Q: What surface does the binder cover on this target, a DUF3805 domain-containing protein from Flavobacteriaceae?

A: Mostly a face of strands, bordered by short helical stretches and a loop. The structures here, and every verdict on binding drawn from them, are computed rather than measured.

Q: The target sequence is: MPKKLFNTLMTRILFKNISLFDVPEFTFTISFPKYLWTYRKVSKNQFWFVNKKNNQAIILEYFNDTIYNDDMIKNELNHVYTLSTIGDFTSFLKCKNFKEYSTLEYEWIIIDSGMKIIFSCSILDNKSEEQKANDYNEAYSILNTLKISSSEDCNNSIIR

The starting binder, a 69-residue minibinder with three helices, is: MSIISYIIDFEGFSPESKQKLYDVYKRIQKAAEEGNTEEYRRLTSEFWELMFDLAEELAARREAEEEEQ

The predicted pose of the binder on its target:
Amino acid sequence: MPKKLFNTLMTRILFKNISLFDVPEFTFTISFPKYLWTYRKVSKNQFWFVNKKNNQAIILEYFNDTIYNDDMIKNELNHVYTLSTIGDFTSFLKCKNFKEYSTLEYEWIIIDSGMKIIFSCSILDNKSEEQKANDYNEAYSILNTLKISSSEDCNNSIIR
Amino acid sequence: MSIISYIIDFEGFSPESKQKLYDVYKRIQKAAEEGNTEEYRRLTSEFWELMFDLAEELAARREAEEEEQ
């Protein structure tokens, strides 16, 4: 079996792709390990993901954000958030500890192509530093699969 | 706002459901503090299964309301 074909088949078996936006011009997708995580779409624009073994939660929320100038929004975020990179996207990251729930929580905001995507991750804070780092890396790897494709690209591929 | 608080207080959950979610979460925290791994795993499963069951009930109720229109 060709190594490339085998890897493609294993990726399709082990991961679930979720479309975040249903606008004719663009589709955002994100992928997560389907055997480790369960999920529900809890509203028109929001998903909840859960890893029950490590009590880790992810909330993924997205909006059509056409009200604000991108530069104005990015300037406001730079005062509160740290600049970060997710794949080809610029993101704004904030980290906060919530004592009432014993959680360390991370929030990434991505503003791109008229969309605002908020990806938030909750990690139980009383775990070892190694376990907390593993939980962070798992959430980050999911977020890092985020990509955008245009409807024009899809149509051109089909016509071939 | 914390993700846990947001989930527990999610719009549409009944006050009884919110209280139950909160109570189970507090027991998760206690089990983690005590190093009780077996209880931690059990309670974690219970919390998220309850949360997803409530989310499905809410979705079904909203779908039924739409069909009446």

Each variant puts swaps into the incumbent, the best binder so far. In the first helix, Ile7 touches target Trp48 and Ile59; in the third, Thr44 touches target Lys52 and Asn55. If we make I7M and T44A, do we lose predicted affinity?

A: No, we gain it, and this becomes the incumbent. Met7 keeps both contacts and adds target Ala57, while Ala44 keeps only Asn55. Flexible methionine may fit this hydrophobic patch better, though either swap could be responsible.

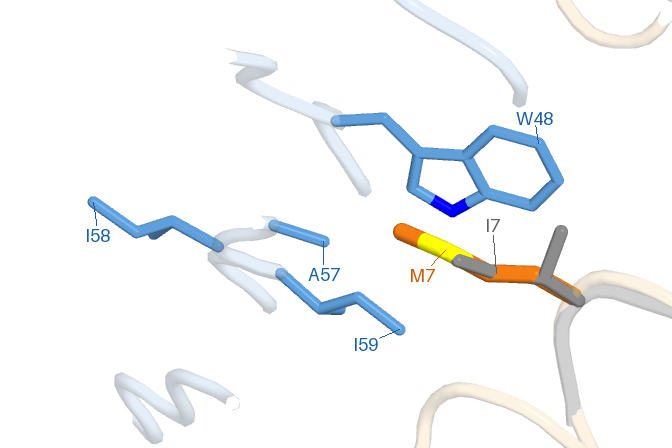
I7M beside target Trp48, Ala57 and Ile59, with the old side chain gray, the new one orange and target residues blue. In every panel, a dashed line is a polar contact in that particular model; the discussion ignores those that don't recur across predictions.

Q: Binder Ser5 hydrogen-bonds to target Tyr101, and binder Phe52 lies against target Thr38, Tyr39, Arg40, Trp48 and Val50. Which direction does predicted binding move with S5A and F52M?

A: Upward, so both carry forward. Ala5 still touches Tyr101, and Met52 gives up only Thr38. Binder Phe13 and Ala55 now reach target Trp48, suggesting that a slimmer residue at 52 lets its neighbors settle closer.

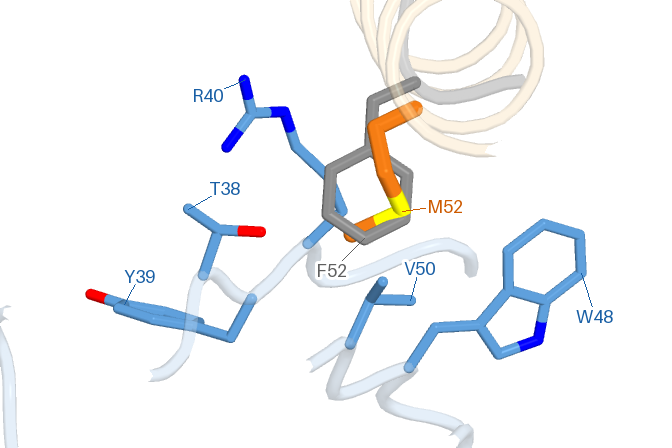
F52M among target Tyr39, Arg40, Trp48 and Val50.

Q: Binder Ile4 rests on target Tyr101 and Ser122, and Met7 on target Trp48, Ala57 and Ile59. Tighter or looser in the model after I4Y and M7F?

A: Far looser, with no reliable placement of the binder. One or both rings may be too bulky for the space under the first helix.

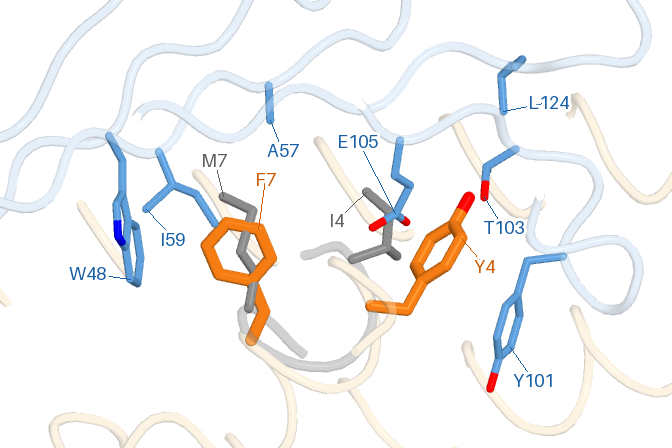
I4Y and M7F near target Trp48, Ile59 and Tyr101.

Q: In the third helix, Glu56 forms a salt bridge with target Arg40, and Ala59 grazes target Lys41. Do E56K and A59F cost predicted affinity?

A: No, it stays about level, and the incumbent stands. Lys56 puts a positive charge beside Arg40, while Phe59 covers target Lys41, Val42 and Ser43. Either the added packing offsets the repulsion, or the bridge matters little.

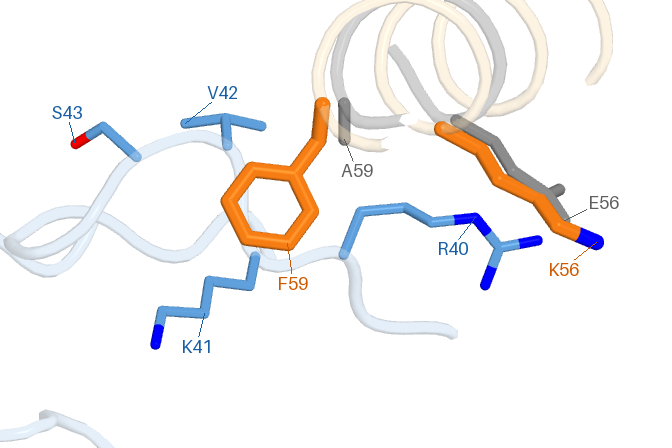
E56K and A59F along target Arg40, Lys41, Val42 and Ser43.

Q: Binder Tyr40 leans on target Leu124. Which way does computed binding go with Y40I plus E56D, at the Arg40 bridge?

A: Sharply downward. Asp56 preserves the bridge, but Ile40 hardly reaches Leu124, so the missing ring is the likelier cause.

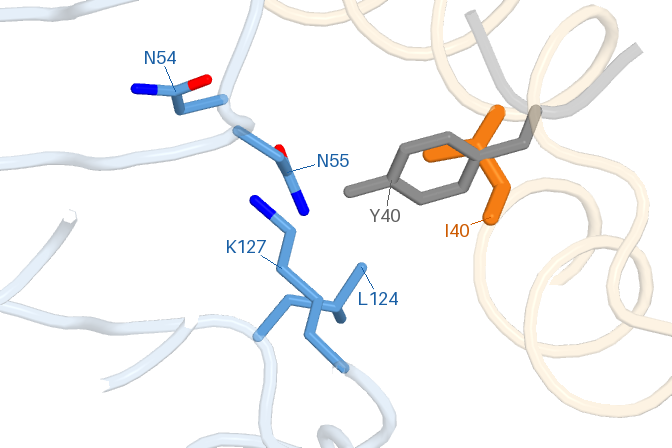
Y40I near target Asn55 and Leu124.

Q: Binder Ile3 sits against target Ile59 and Ser120 through Ser122, its backbone hydrogen-bonded to target Glu105. Is modelled binding tighter or looser after I3M with E56G?

A: Neither, really, so nothing is kept. Met3 adds target Ala57 and Ile58. Gly56 loses the salt bridge, while the backbone of binder Met52 bonds to Arg40. Again the bridge looks replaceable.

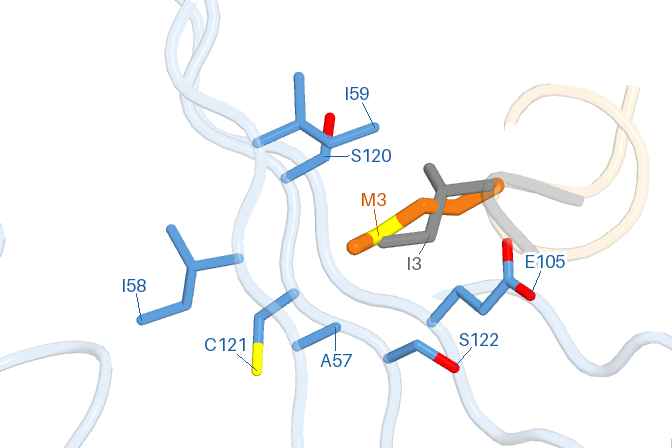
I3M among target Ala57, Ile58, Ile59 and Ser122.

Q: Binder Ile8 brushes target Tyr101, and Phe13, in a binder loop, touches target Trp48. If we make I8A and F13V, does predicted affinity suffer?

A: Yes, heavily, and no dependable complex emerges. Shrinking these hydrophobic residues could uncover the tryptophan or loosen the binder's own core.

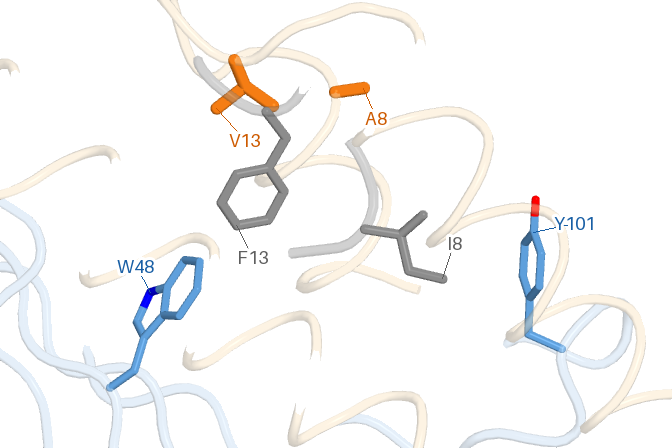
I8A and F13V with target Tyr101 and Trp48.

Q: Binder Ala32, in the second helix, touches target Asn126. Where does predicted binding head with A32K, I4T at the Tyr101 contact, and F13Y at the target's Trp48?

A: Steeply downward, again without a trustworthy pose. All three add polar groups where nonpolar side chains meet the target, which may be costly to bury, but the culprit is unresolved.

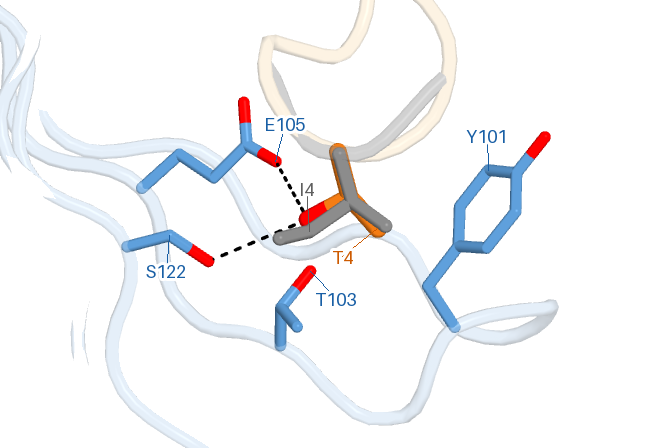
I4T near target Tyr101, Glu105 and Ser122.

Q: Binder Ser45 skims target Lys52, and Met51 lies on target Trp48. Tighter or looser, by prediction, after S45A and M51R, plus I3L beside target Ile59?

A: Looser. Leu3 keeps the same partners, Ala45 has no lasting contact, and Arg51 still meets the tryptophan. Binder Tyr6 and Phe10 lose their packing on target Gln46 and Val42. A charge at 51 may disturb this largely hydrophobic cluster.

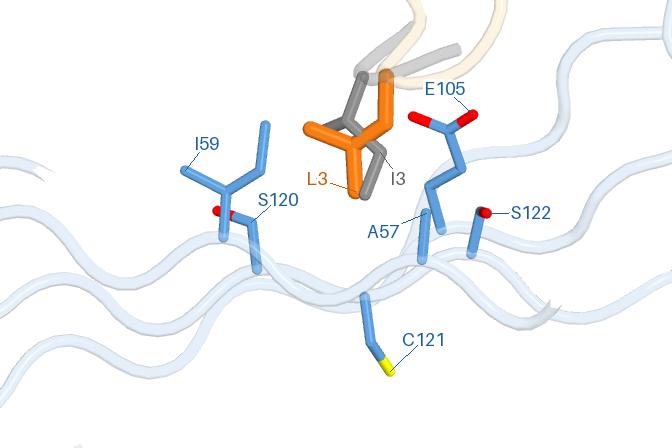
I3L beside target Ile59, Glu105 and Ser122.

Q: Binder Tyr22 lightly touches target Glu100 and Tyr101, and Glu49 makes a salt bridge with target Lys52. Do we lose predicted affinity with Y22V, E49M and, on the target's Trp48, M51Q?

A: Yes, it falls a long way. Val22 and Met49 hold no stable contact. Gln51 stays on the tryptophan, but binder Phe13 leaves it. A polar residue at 51 is again a suspect, alongside the two lost contacts.

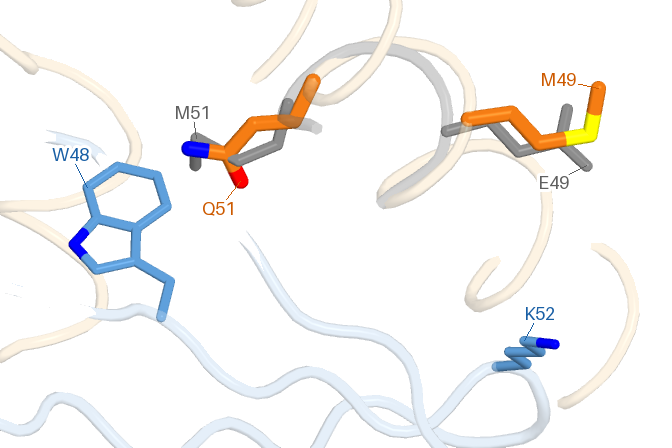
E49M and M51Q by target Lys52 and Trp48.

Q: Binder Ala55 touches target Trp48, and Ala59 is just within reach of target Lys41. Which direction does modelled binding take with A55K and A59L?

A: Downward. Lys55 bonds to the backbone of target Val42, and Leu59 makes only glancing contact. Both binder 55 and Phe13 come off the tryptophan, which probably outweighs the new bond.

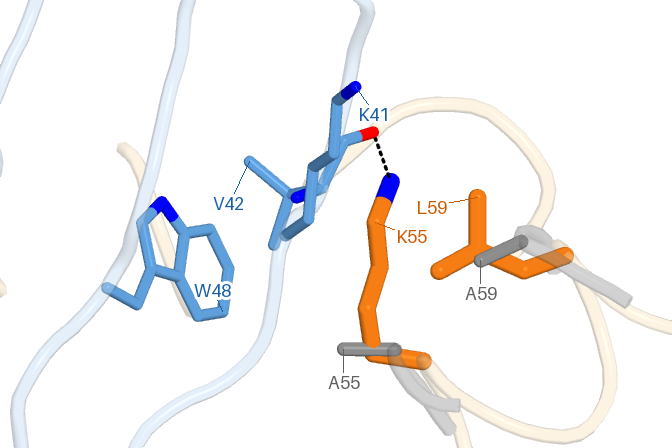
A55K and A59L near target Lys41, Val42 and Trp48.

Q: Binder Ala5 sits on target Tyr101, and Met7 spans target Trp48, Ala57 and Ile59. Is the prediction tighter or looser after A5M and M7V?

A: Neither, and the incumbent remains. Met5 scarcely meets Tyr101, and Val7 retains only the tryptophan. Binder Tyr40 gains a hydrogen bond and packing with Tyr101, which may compensate.

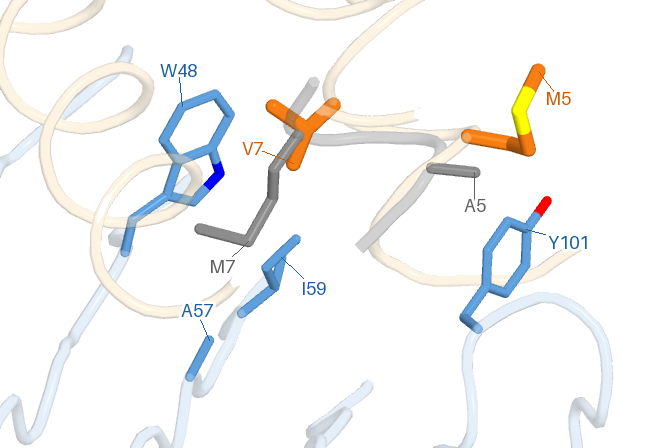
A5M and M7V with target Tyr101, Trp48, Ala57 and Ile59.

Q: Binder Met52 covers target Tyr39, Arg40, Trp48 and Val50, and Glu56 pairs with that arginine. If we make M52E and E56W, is predicted affinity lost?

A: Yes, it falls. Trp56 lies on Arg40 without a bridge. Glu52 turns to target Thr38 and Lys52, taking over the salt bridge from binder Glu49. Since other variants tolerate losing Glu56, the abandoned hydrophobic patch is the likelier cause.

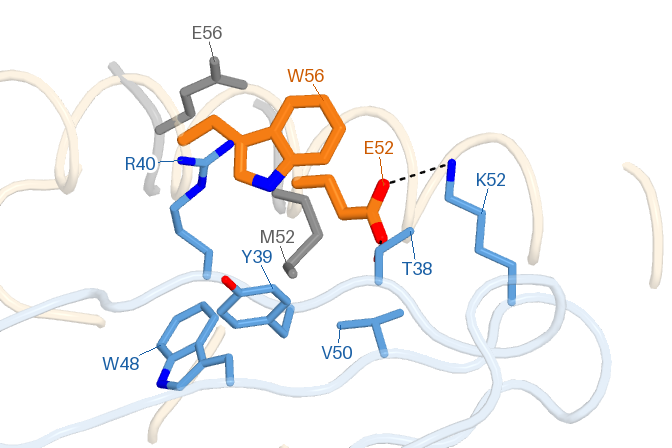
M52E and E56W near target Thr38, Arg40, Trp48 and Lys52.

Q: Binder Tyr25 rests on target Tyr101 and bonds to its backbone, Ser45 skims target Lys52, and Ile3 sits by target Ile59. Which way does predicted binding move with I3V, Y25H and S45V?

A: Upward, giving a new incumbent. Val3 trades target Cys121 for packing on Glu105, His25 keeps both Tyr101 interactions, and Val45 lies against target Lys52 and Lys53. Binder Tyr22 gains a hydrogen bond to target Glu100, though Glu49 loses its bridge. Valine may suit the lysines' hydrocarbon stems, but no swap is tested alone.

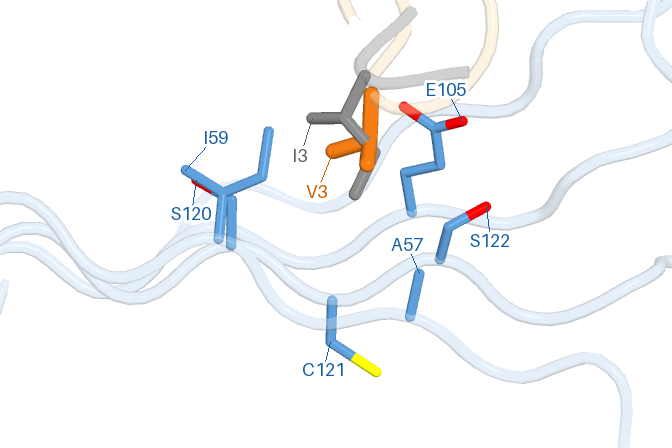
I3V beside target Ile59, Glu105, Ser120 and Ser122.

Q: Binder Ser2 touches target Phe98 and Tyr101 and hydrogen-bonds to target Glu105. Tighter or looser in the model after S2N, A5L on Tyr101, and M7I over target Trp48?

A: Much looser, with no credible pose. Ile7 is present in the starting design and bulky Met5 is tolerated earlier, so suspicion leans toward Asn2 crowding the start of the helix, or toward the combination.

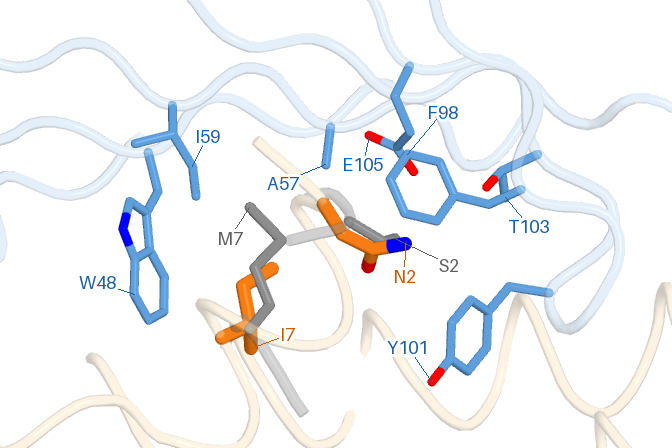
S2N and M7I near target Phe98, Tyr101, Glu105 and Trp48.

Q: Binder Ile4 touches target Tyr101 and Ser122, while Tyr40 touches target Leu124 and Asn55 and now hydrogen-bonds to the latter. Do I4L and Y40F cost predicted affinity?

A: Yes, it drops. Leu4 loses Ser122, and Phe40 keeps its packing but has no hydroxyl for the bond. Isoleucine's shape, that hydroxyl or both may matter.

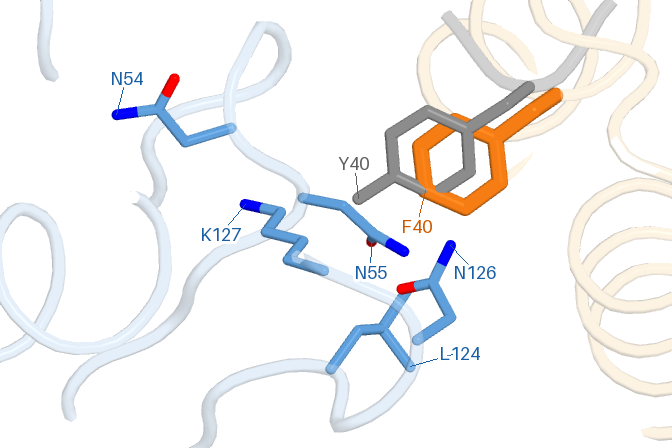
Y40F beside target Asn55 and Leu124.

Q: Which design comes out best?

A: The one carrying I3V, S5A, I7M, Y25H, T44A, S45V and F52M, predicted to bind far better than the start and with a confident interface.

Its sequence is: MSVIAYMIDFEGFSPESKQKLYDVHKRIQKAAEEGNTEEYRRLAVEFWELMMDLAEELAARREAEEEEQ

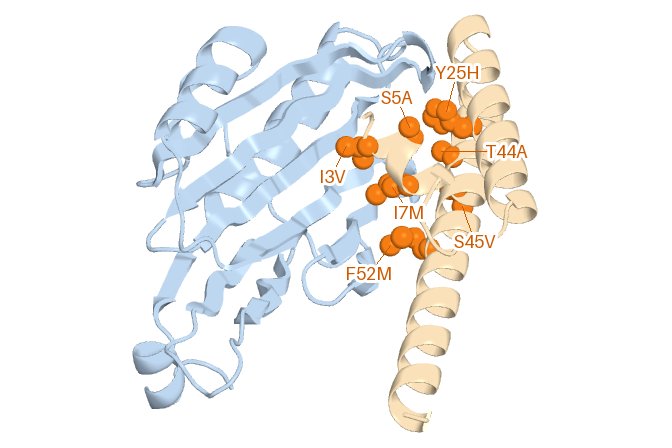
The final complex, with the target pale blue, the binder pale orange and the side chains that differ from the start as orange spheres.

Q: What does this target want from a binder?

A: The predictions favor nonpolar cover over target Trp48 and its strand neighbors, from binder Met7, Phe10, Phe13, Met51, Met52 and a small Ala55. Around target Tyr101 and Glu105, they favor a compact start to the first helix, with Ser2, Val3, Ile4 and Ala5, plus hydrogen bonds from binder Tyr22, His25, Lys26 and Gln29 to target residues 100 to 102. Binder Tyr40 and Trp48 bond to target Asn55, and Val45 supplies a nonpolar surface for the nearby lysines.

The salt bridges look negotiable. The predictions argue against replacing binder Ile4, Phe13 or Tyr40, placing rings at 4 and 7 together, and putting polar or charged side chains at 51, 52 or 55. Because the swaps come in groups, each of these preferences is an inference.